The target was a putative bacterial MerP, with the sequence: MKILSILLIFWLGMGEGDKDIQKTEIKTSAVCDHCKERLDKALKEVEGLKYAFLDLKTFNLKVKYDAEIISLDEIRTLVSKIGYDADDVPANPASYDKLDGCCKKGAH

The starting design was an 88-residue helical minibinder: SLMRMMIRMKMLMLLKRIRKIPGLSPAFKERVRAIIKSMDPTLEGARRAIEEIIRLAENEPGREEVVRLARETLREIEEEVRRLEAQQ

Structure prediction before any mutation:
Amino acid sequence: MKILSILLIFWLGMGEGDKDIQKTEIKTSAVCDHCKERLDKALKEVEGLKYAFLDLKTFNLKVKYDAEIISLDEIRTLVSKIGYDADDVPANPASYDKLDGCCKKGAH
Amino acid sequence: SLMRMMIRMKMLMLLKRIRKIPGLSPAFKERVRAIIKSMDPTLEGARRAIEEIIRLAENEPGREEVVRLARETLREIEEEVRRLEAQQ
Repeated sequence: MKILSILLIFWLGMGEGDKDIQKTEIKTSAVCDHCKERLDKALKEVEGLKYAFLDLKTFNLKVKYDAEIISLDEIRTLVSKIGYDADDVPANPASYDKLDGCCKKGAH
Repeated sequence: SLMRMMIRMKMLMLLKRIRKIPGLSPAFKERVRAIIKSMDPTLEGARRAIEEIIRLAENEPGREEVVRLARETLREIEEEVRRLEAQQ
């Protein structure tokens, strides 16, 4: 019965076809309140990104997104272009160089 | 590229908004989906897709809202393309 319940939840998600709301966390190099403000500002207007919240205890960016509009890899790419590592995607070097010193690696 | 990603995301959002307009025929909604999924994610590809969507909407009861959303989406794409190109 537990296995059937898990499969039913999976099946319902697949059966809706056009609704791929996903929640996940992205490990980032963003560590401070200034980083949080920068991420919030840059991600605020991204189509399909419903929610983005930097957890300053874990440095994970909690995201809720519509996978029909934007993929997790695309979100990682956006975080990289803002100047921060995003899981296995390294920060874009030019964007990283433009960060304030307090936002760069080694500031802590 | 970031520009191609942005164009694709905005066109997919247009599709989602059009699908929510009451009274549009299922056949029209399926044609819009096909156009957006097959388009070249460039400014010119988006212009062509939007022109075709507007043309197909001619006989739909929600035509005015489809046209408004499609033109708004194109203006947003054009503005963002100009912004991104100016950063070079």

The site on the target comprised a helix bearing E74, T77, L78 and K81 and two loops, one containing V46 and E47 and the other E68, I69 and I70. It thus mixed nonpolar side chains with mostly acidic charges. The starting binder engaged it chiefly through helix 1 and served as the first baseline. All structures and binding changes described here were computed, not measured.

## Mutant 1: R8→M

Binder residue R8, on helix 1, formed a salt bridge with target E74. Replacing it with methionine gave a severely impaired binder in the prediction. The mutant could not be placed reliably on the target, probably because a neutral side chain cannot supply the charge pairing with E74. R8 was retained.

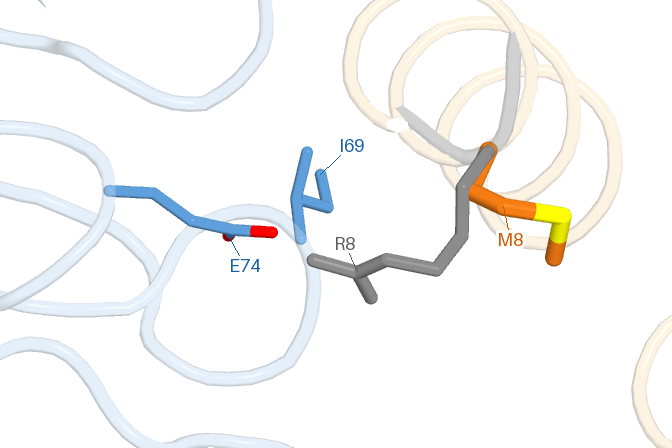
R8→M is overlaid on the baseline pose near target I69 and E74, with the old side chain gray, the new one orange and target residues blue. Here and below, any dashes link polar atoms that lie close in one sampled model; a bond that most other predictions lack is treated as absent in the text.

## Mutant 2: L2→N and L12→D

On helix 1, L2 rested against target K81 and L12 against target I69. Modelled with asparagine and aspartate in their places, the binder seemed far weaker and was set aside. No dependable binding mode emerged. Both substitutions removed nonpolar surface, and aspartate may also have been repelled by the acidic loops, but their effects were not separated.

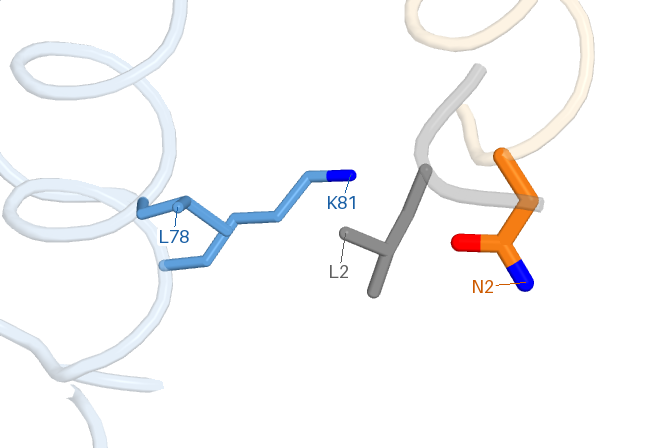
L2→N is shown beside target L78 and K81.

## Mutant 3: M5→V

M5, on helix 1, lay against target E74. With valine there, the binder was predicted to underperform the baseline by a wide margin, so M5 stayed. The mutant's position on the target was uncertain. The shorter valine may have been unable to reach the target helix.

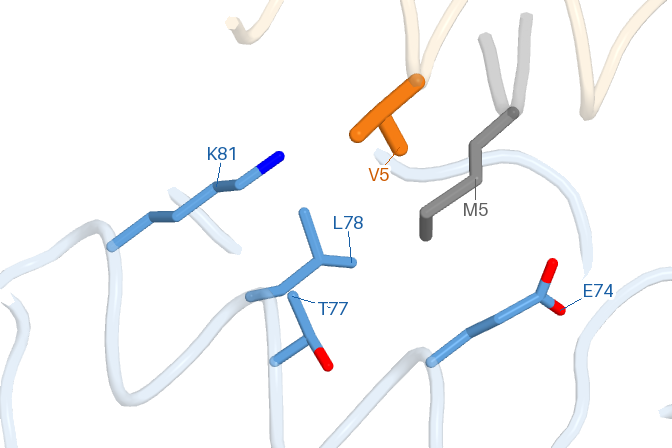
M5→V is shown with target E74, T77, L78 and K81.

## Mutant 4: M9→Q

M9, on helix 1, contacted target V46, I69 and I70. The glutamine mutant was predicted to bind better and became the baseline. Q9 still touched I69 and I70 but no longer V46, so the contacts did not explain the gain. A polar side chain of similar length may have better suited a partly exposed position between the loops.

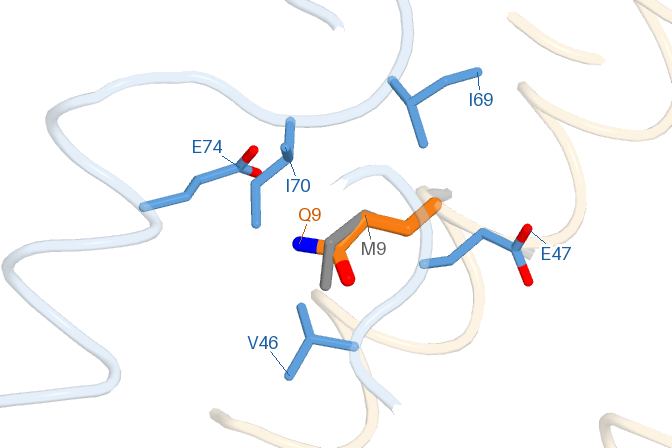
M9→Q is shown among target V46, E47, I69, I70 and E74.

## Mutant 5: Q9→K and L12→H

Lysine replaced Q9, which touched target I69 and I70, and histidine replaced L12, which also touched I69. The modelled complex appeared much less stable than the baseline, and neither substitution was kept. No well-defined interface remained. Placing a charge and a polar ring against the isoleucines may have been costly, although either alone could have been responsible.

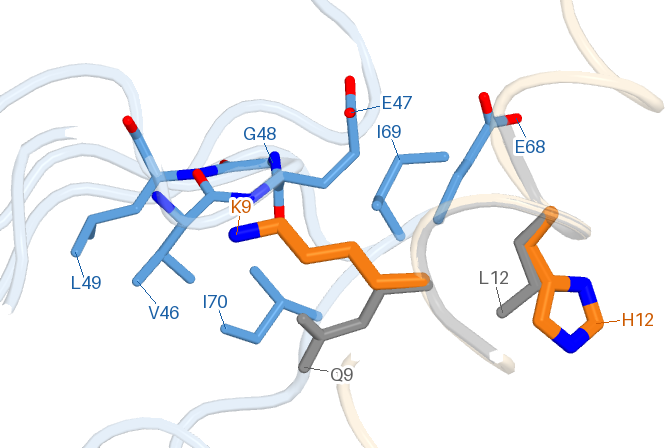
Q9→K and L12→H are overlaid on the baseline pose near target V46, E47, E68, I69 and I70.

## Mutant 6: S38→Q

S38, on helix 2, made no persistent contact with the target. The glutamine mutant was expected to bind about as well as the baseline, which was left unchanged. Q38 likewise found no lasting partner, consistent with a position outside the interface.

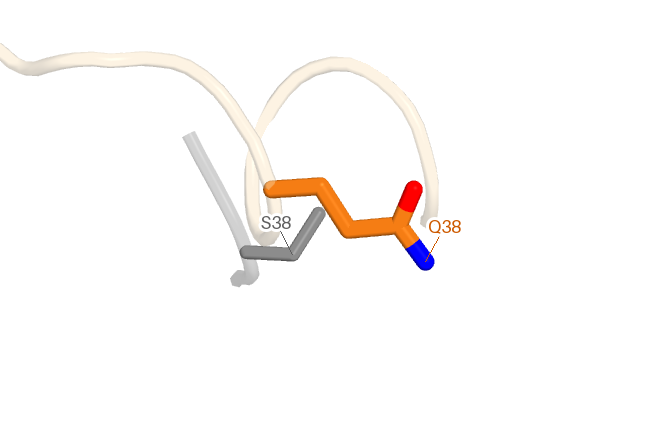
S38→Q is shown with no target residue near enough to draw.

## Mutant 7: L2→Y and Q9→Y

Tyrosines replaced L2, which lay on target K81, and Q9, which lay on target I69 and I70. The computed verdict was a greatly impaired binder, and the pair was discarded. Its contacts could not be assigned with confidence. A rigid ring at position 9 may have crowded the loops, but a penalty from Y2 could not be excluded.

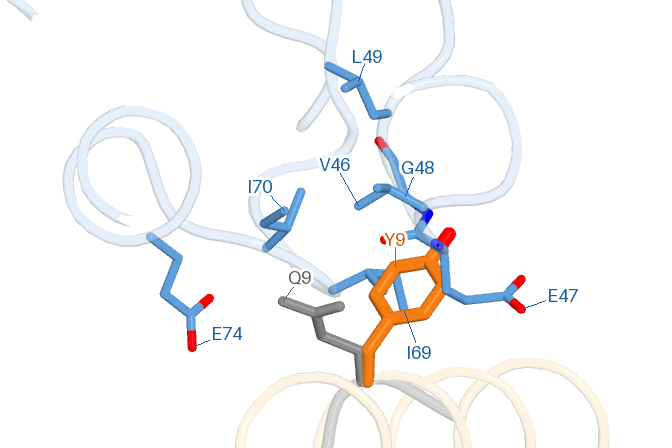
Q9→Y is overlaid on the baseline pose near target V46, E47, I69, I70 and E74.

## Mutant 8: K16→F and R83→Y

In the baseline, K16 on helix 1 formed salt bridges with target D66 and E68, and R83 on helix 4 paired with target E45. Modelled with aromatic residues at both positions, the binder seemed much weaker and was not carried forward. It had no reliable pose. The joint loss of positive charges facing an acidic surface was a plausible cause.

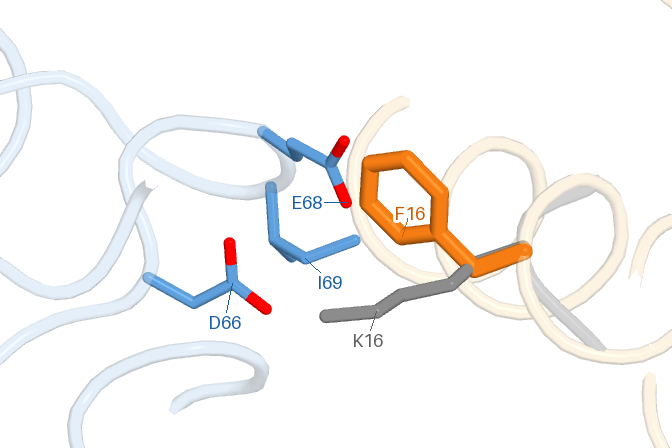
K16→F is overlaid on the baseline pose near target D66, E68 and I69.

## Mutant 9: Q9→F and L12→V

Phenylalanine replaced Q9, next to target I69 and I70, and valine replaced L12, next to I69. Predicted binding fell far short of the baseline, which stood. The arrangement of the complex was unresolved. As with tyrosine, the ring may have fitted poorly at position 9, while the smaller valine may have lost contact with I69.

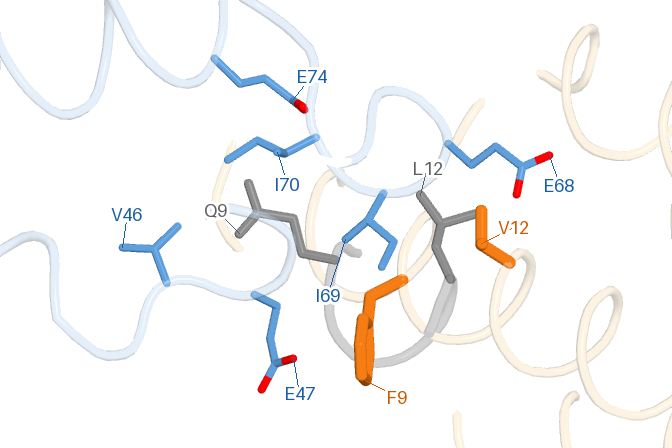
Q9→F and L12→V are shown with target V46, E47, E68, I69, I70 and E74.

## Mutant 10: M5→W

In this baseline, M5 sat against E74, T77 and L78 of the target helix. The tryptophan mutant was dropped because its predicted binding was far worse. It could not be positioned with any certainty. Together with the valine result, this suggested a space of limited size that tryptophan overfilled and valine underfilled.

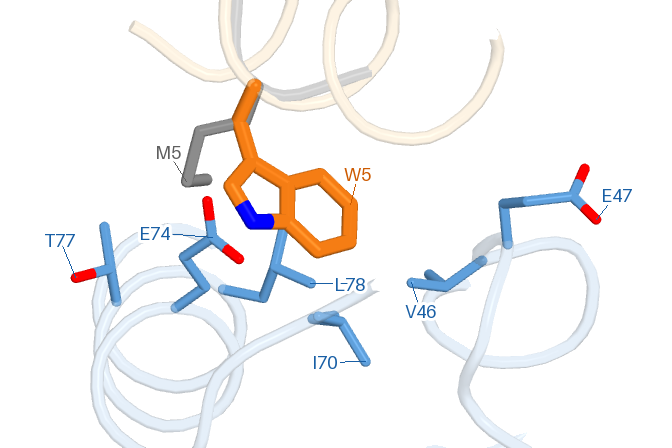
M5→W is overlaid on the baseline pose near target I70, E74, T77 and L78.

## Mutant 11: L12→W and M13→R

On helix 1, L12 touched target I69, and M13 touched target E47 and I69. With tryptophan and arginine in their places, the modelled complex appeared more stable, and this mutant became the baseline.

The binder shifted on the target. W12 spread across E47, E68 and I69, and R13 lay against E47. Binder Q9 left I69 and I70 to contact E47 and hydrogen-bond to its backbone, while binder K16 lost its salt bridge to D66 and gained one to E47. The broad indole may have helped by spanning both loops, and arginine by complementing their charge, but neither was tested alone.

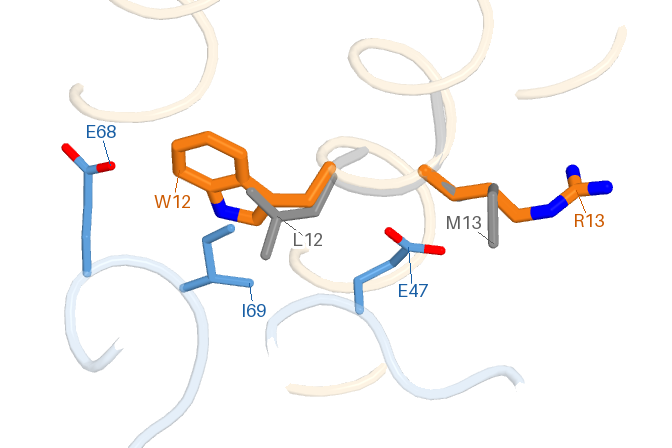
L12→W and M13→R are shown near target E47, E68 and I69, with the earlier binder overlaid on the mutant pose.

## Mutant 12: Q9→K

Q9 now contacted target V46 and E47 and hydrogen-bonded to the E47 backbone. The lysine mutant was expected to bind far less tightly than the baseline, so Q9 was retained. No trustworthy pose was obtained. Nearby acidic residues were evidently not enough to favor lysine, and the position probably depended on the fit and hydrogen bonding of the neutral amide.

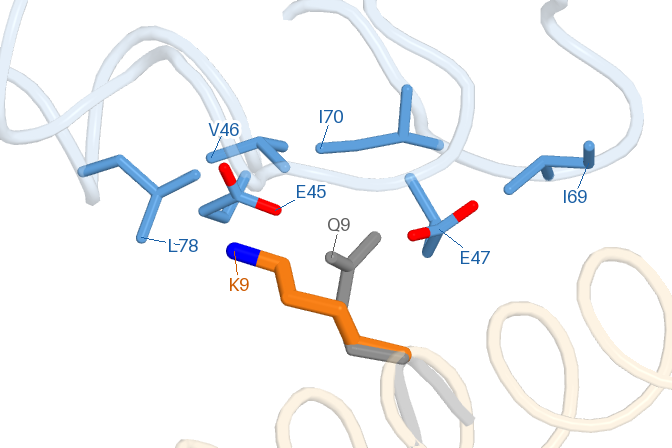
Q9→K is overlaid on the baseline pose near target E45, V46, E47, I69 and I70.

## Mutant 13: R13→H and K37→F

Histidine replaced R13, which touched target E47, and phenylalanine replaced K37 on helix 2, which lay against target E68 and formed a salt bridge with it. The prediction was a heavily impaired binder, and both substitutions were rejected. The binder adopted a different pose, with H13 lacking any lasting contact and F37 resting on target I69, I70 and E74. The new packing apparently failed to compensate for removing positive charges from beside the acidic loops.

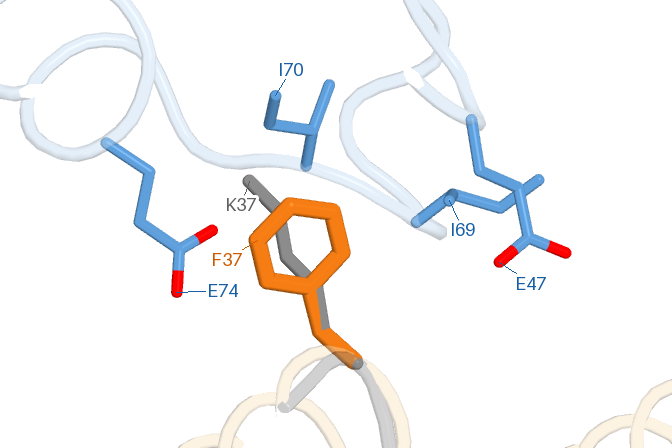
K37→F is shown near target E47, I69, I70 and E74, with the earlier binder overlaid on the mutant pose.

## Mutant 14: M5→V and Q9→H

Valine replaced M5, which contacted target E74, T77 and L78, and histidine replaced Q9, which engaged target V46 and E47. In the model this binder seemed far weaker, and the baseline stood. No clear binding geometry emerged. Valine alone had been damaging in the starting design and might account for the loss, leaving the effect of histidine uncertain.

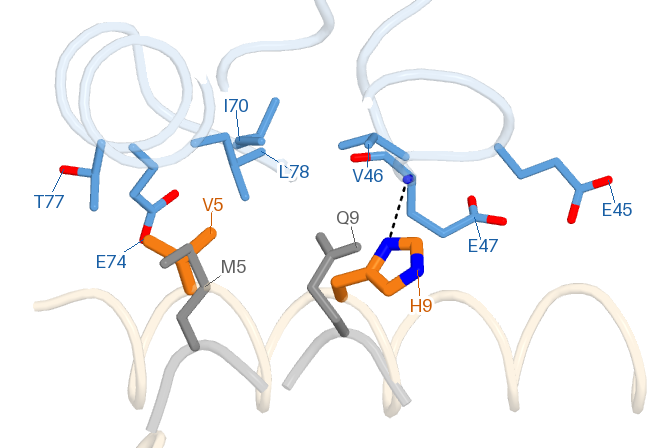
M5→V and Q9→H are shown with target V46, E47, E74, T77 and L78.

## Mutant 15: L2→F and M5→I

L2 touched target K81, and M5 touched target E74, T77 and L78. With phenylalanine and isoleucine at these positions, the binder was predicted to outperform the baseline by a wide margin and replaced it. F2 kept the K81 contact and also reached L78, while I5 retained the partners of methionine. The ring probably extended the nonpolar packing, and isoleucine, one carbon larger than valine and less flexible than methionine, may have filled its space well. The gain could not be assigned to either alone.

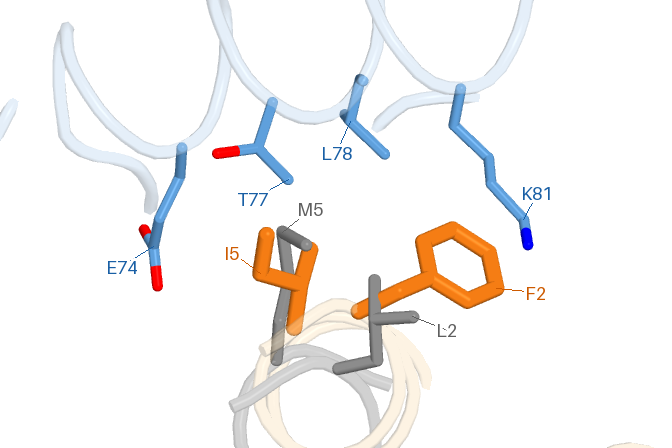
L2→F and M5→I are shown against target E74, T77, L78 and K81.

## Mutant 16: R33→A

R33, on helix 2, lay against target D18 and formed a salt bridge with target E68. The alanine mutant was predicted to bind worse and was dropped. A33 made no sustained contact, suggesting that the reach and charge of arginine supported the interface from outside helix 1.

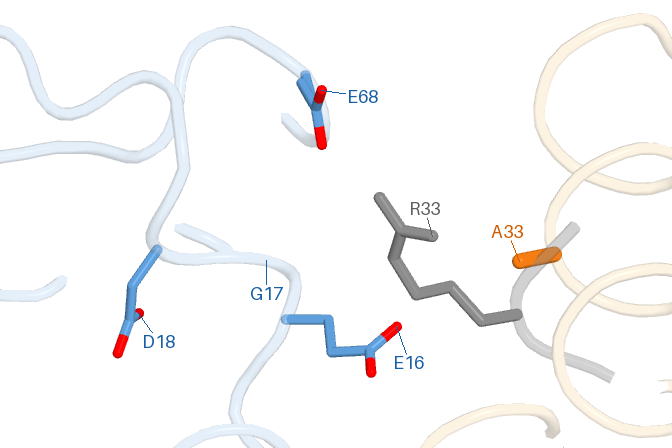
R33→A is shown with target E16, G17, D18 and E68.

## Final design and target preferences

The best design was mutant 15, which carried L2→F, M5→I, M9→Q, L12→W and M13→R. It was predicted to bind far better than the starting design, and its interface was modelled with confidence.

Its sequence was: SFMRIMIRQKMWRLLKRIRKIPGLSPAFKERVRAIIKSMDPTLEGARRAIEEIIRLAENEPGREEVVRLARETLREIEEEVRRLEAQQ

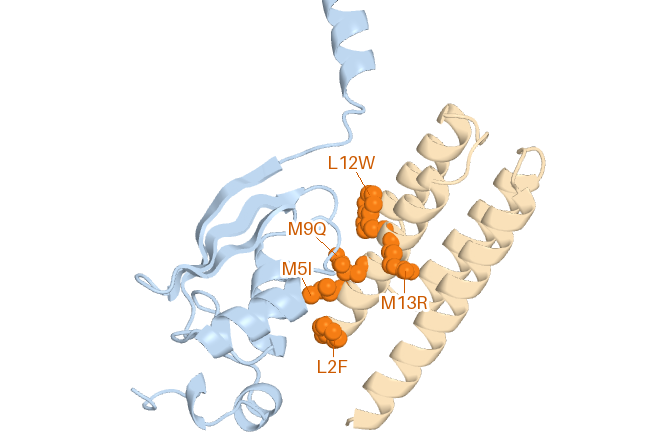
The whole final complex is shown with the target pale blue, the binder pale orange and side chains that differ from the start as orange spheres.

The predictions favored an interface carried by binder helix 1. Against the target helix, they preferred nonpolar side chains of suitable size, with F2 on L78 and K81 and the medium-sized I5 on E74, T77 and L78. At the target loops, they favored a neutral amide, Q9, hydrogen-bonded to the E47 backbone, and a broad aromatic residue, W12, across E47, E68 and I69. Long, positively charged binder residues surrounded this core. R8 paired with target E74 and hydrogen-bonded to the I69 backbone, R13 and K16 met target E47, and R33 and K37 reached from helix 2 to target E68.

Single substitutions argued against removing R8 or R33, placing a small or very bulky residue at position 5, or putting lysine at position 9. Less certainly, because the substitutions came in pairs, the predictions also disfavored rings at position 9, polar groups at position 2, small or polar residues at position 12, and aromatic replacements for the basic residues facing the acidic loops.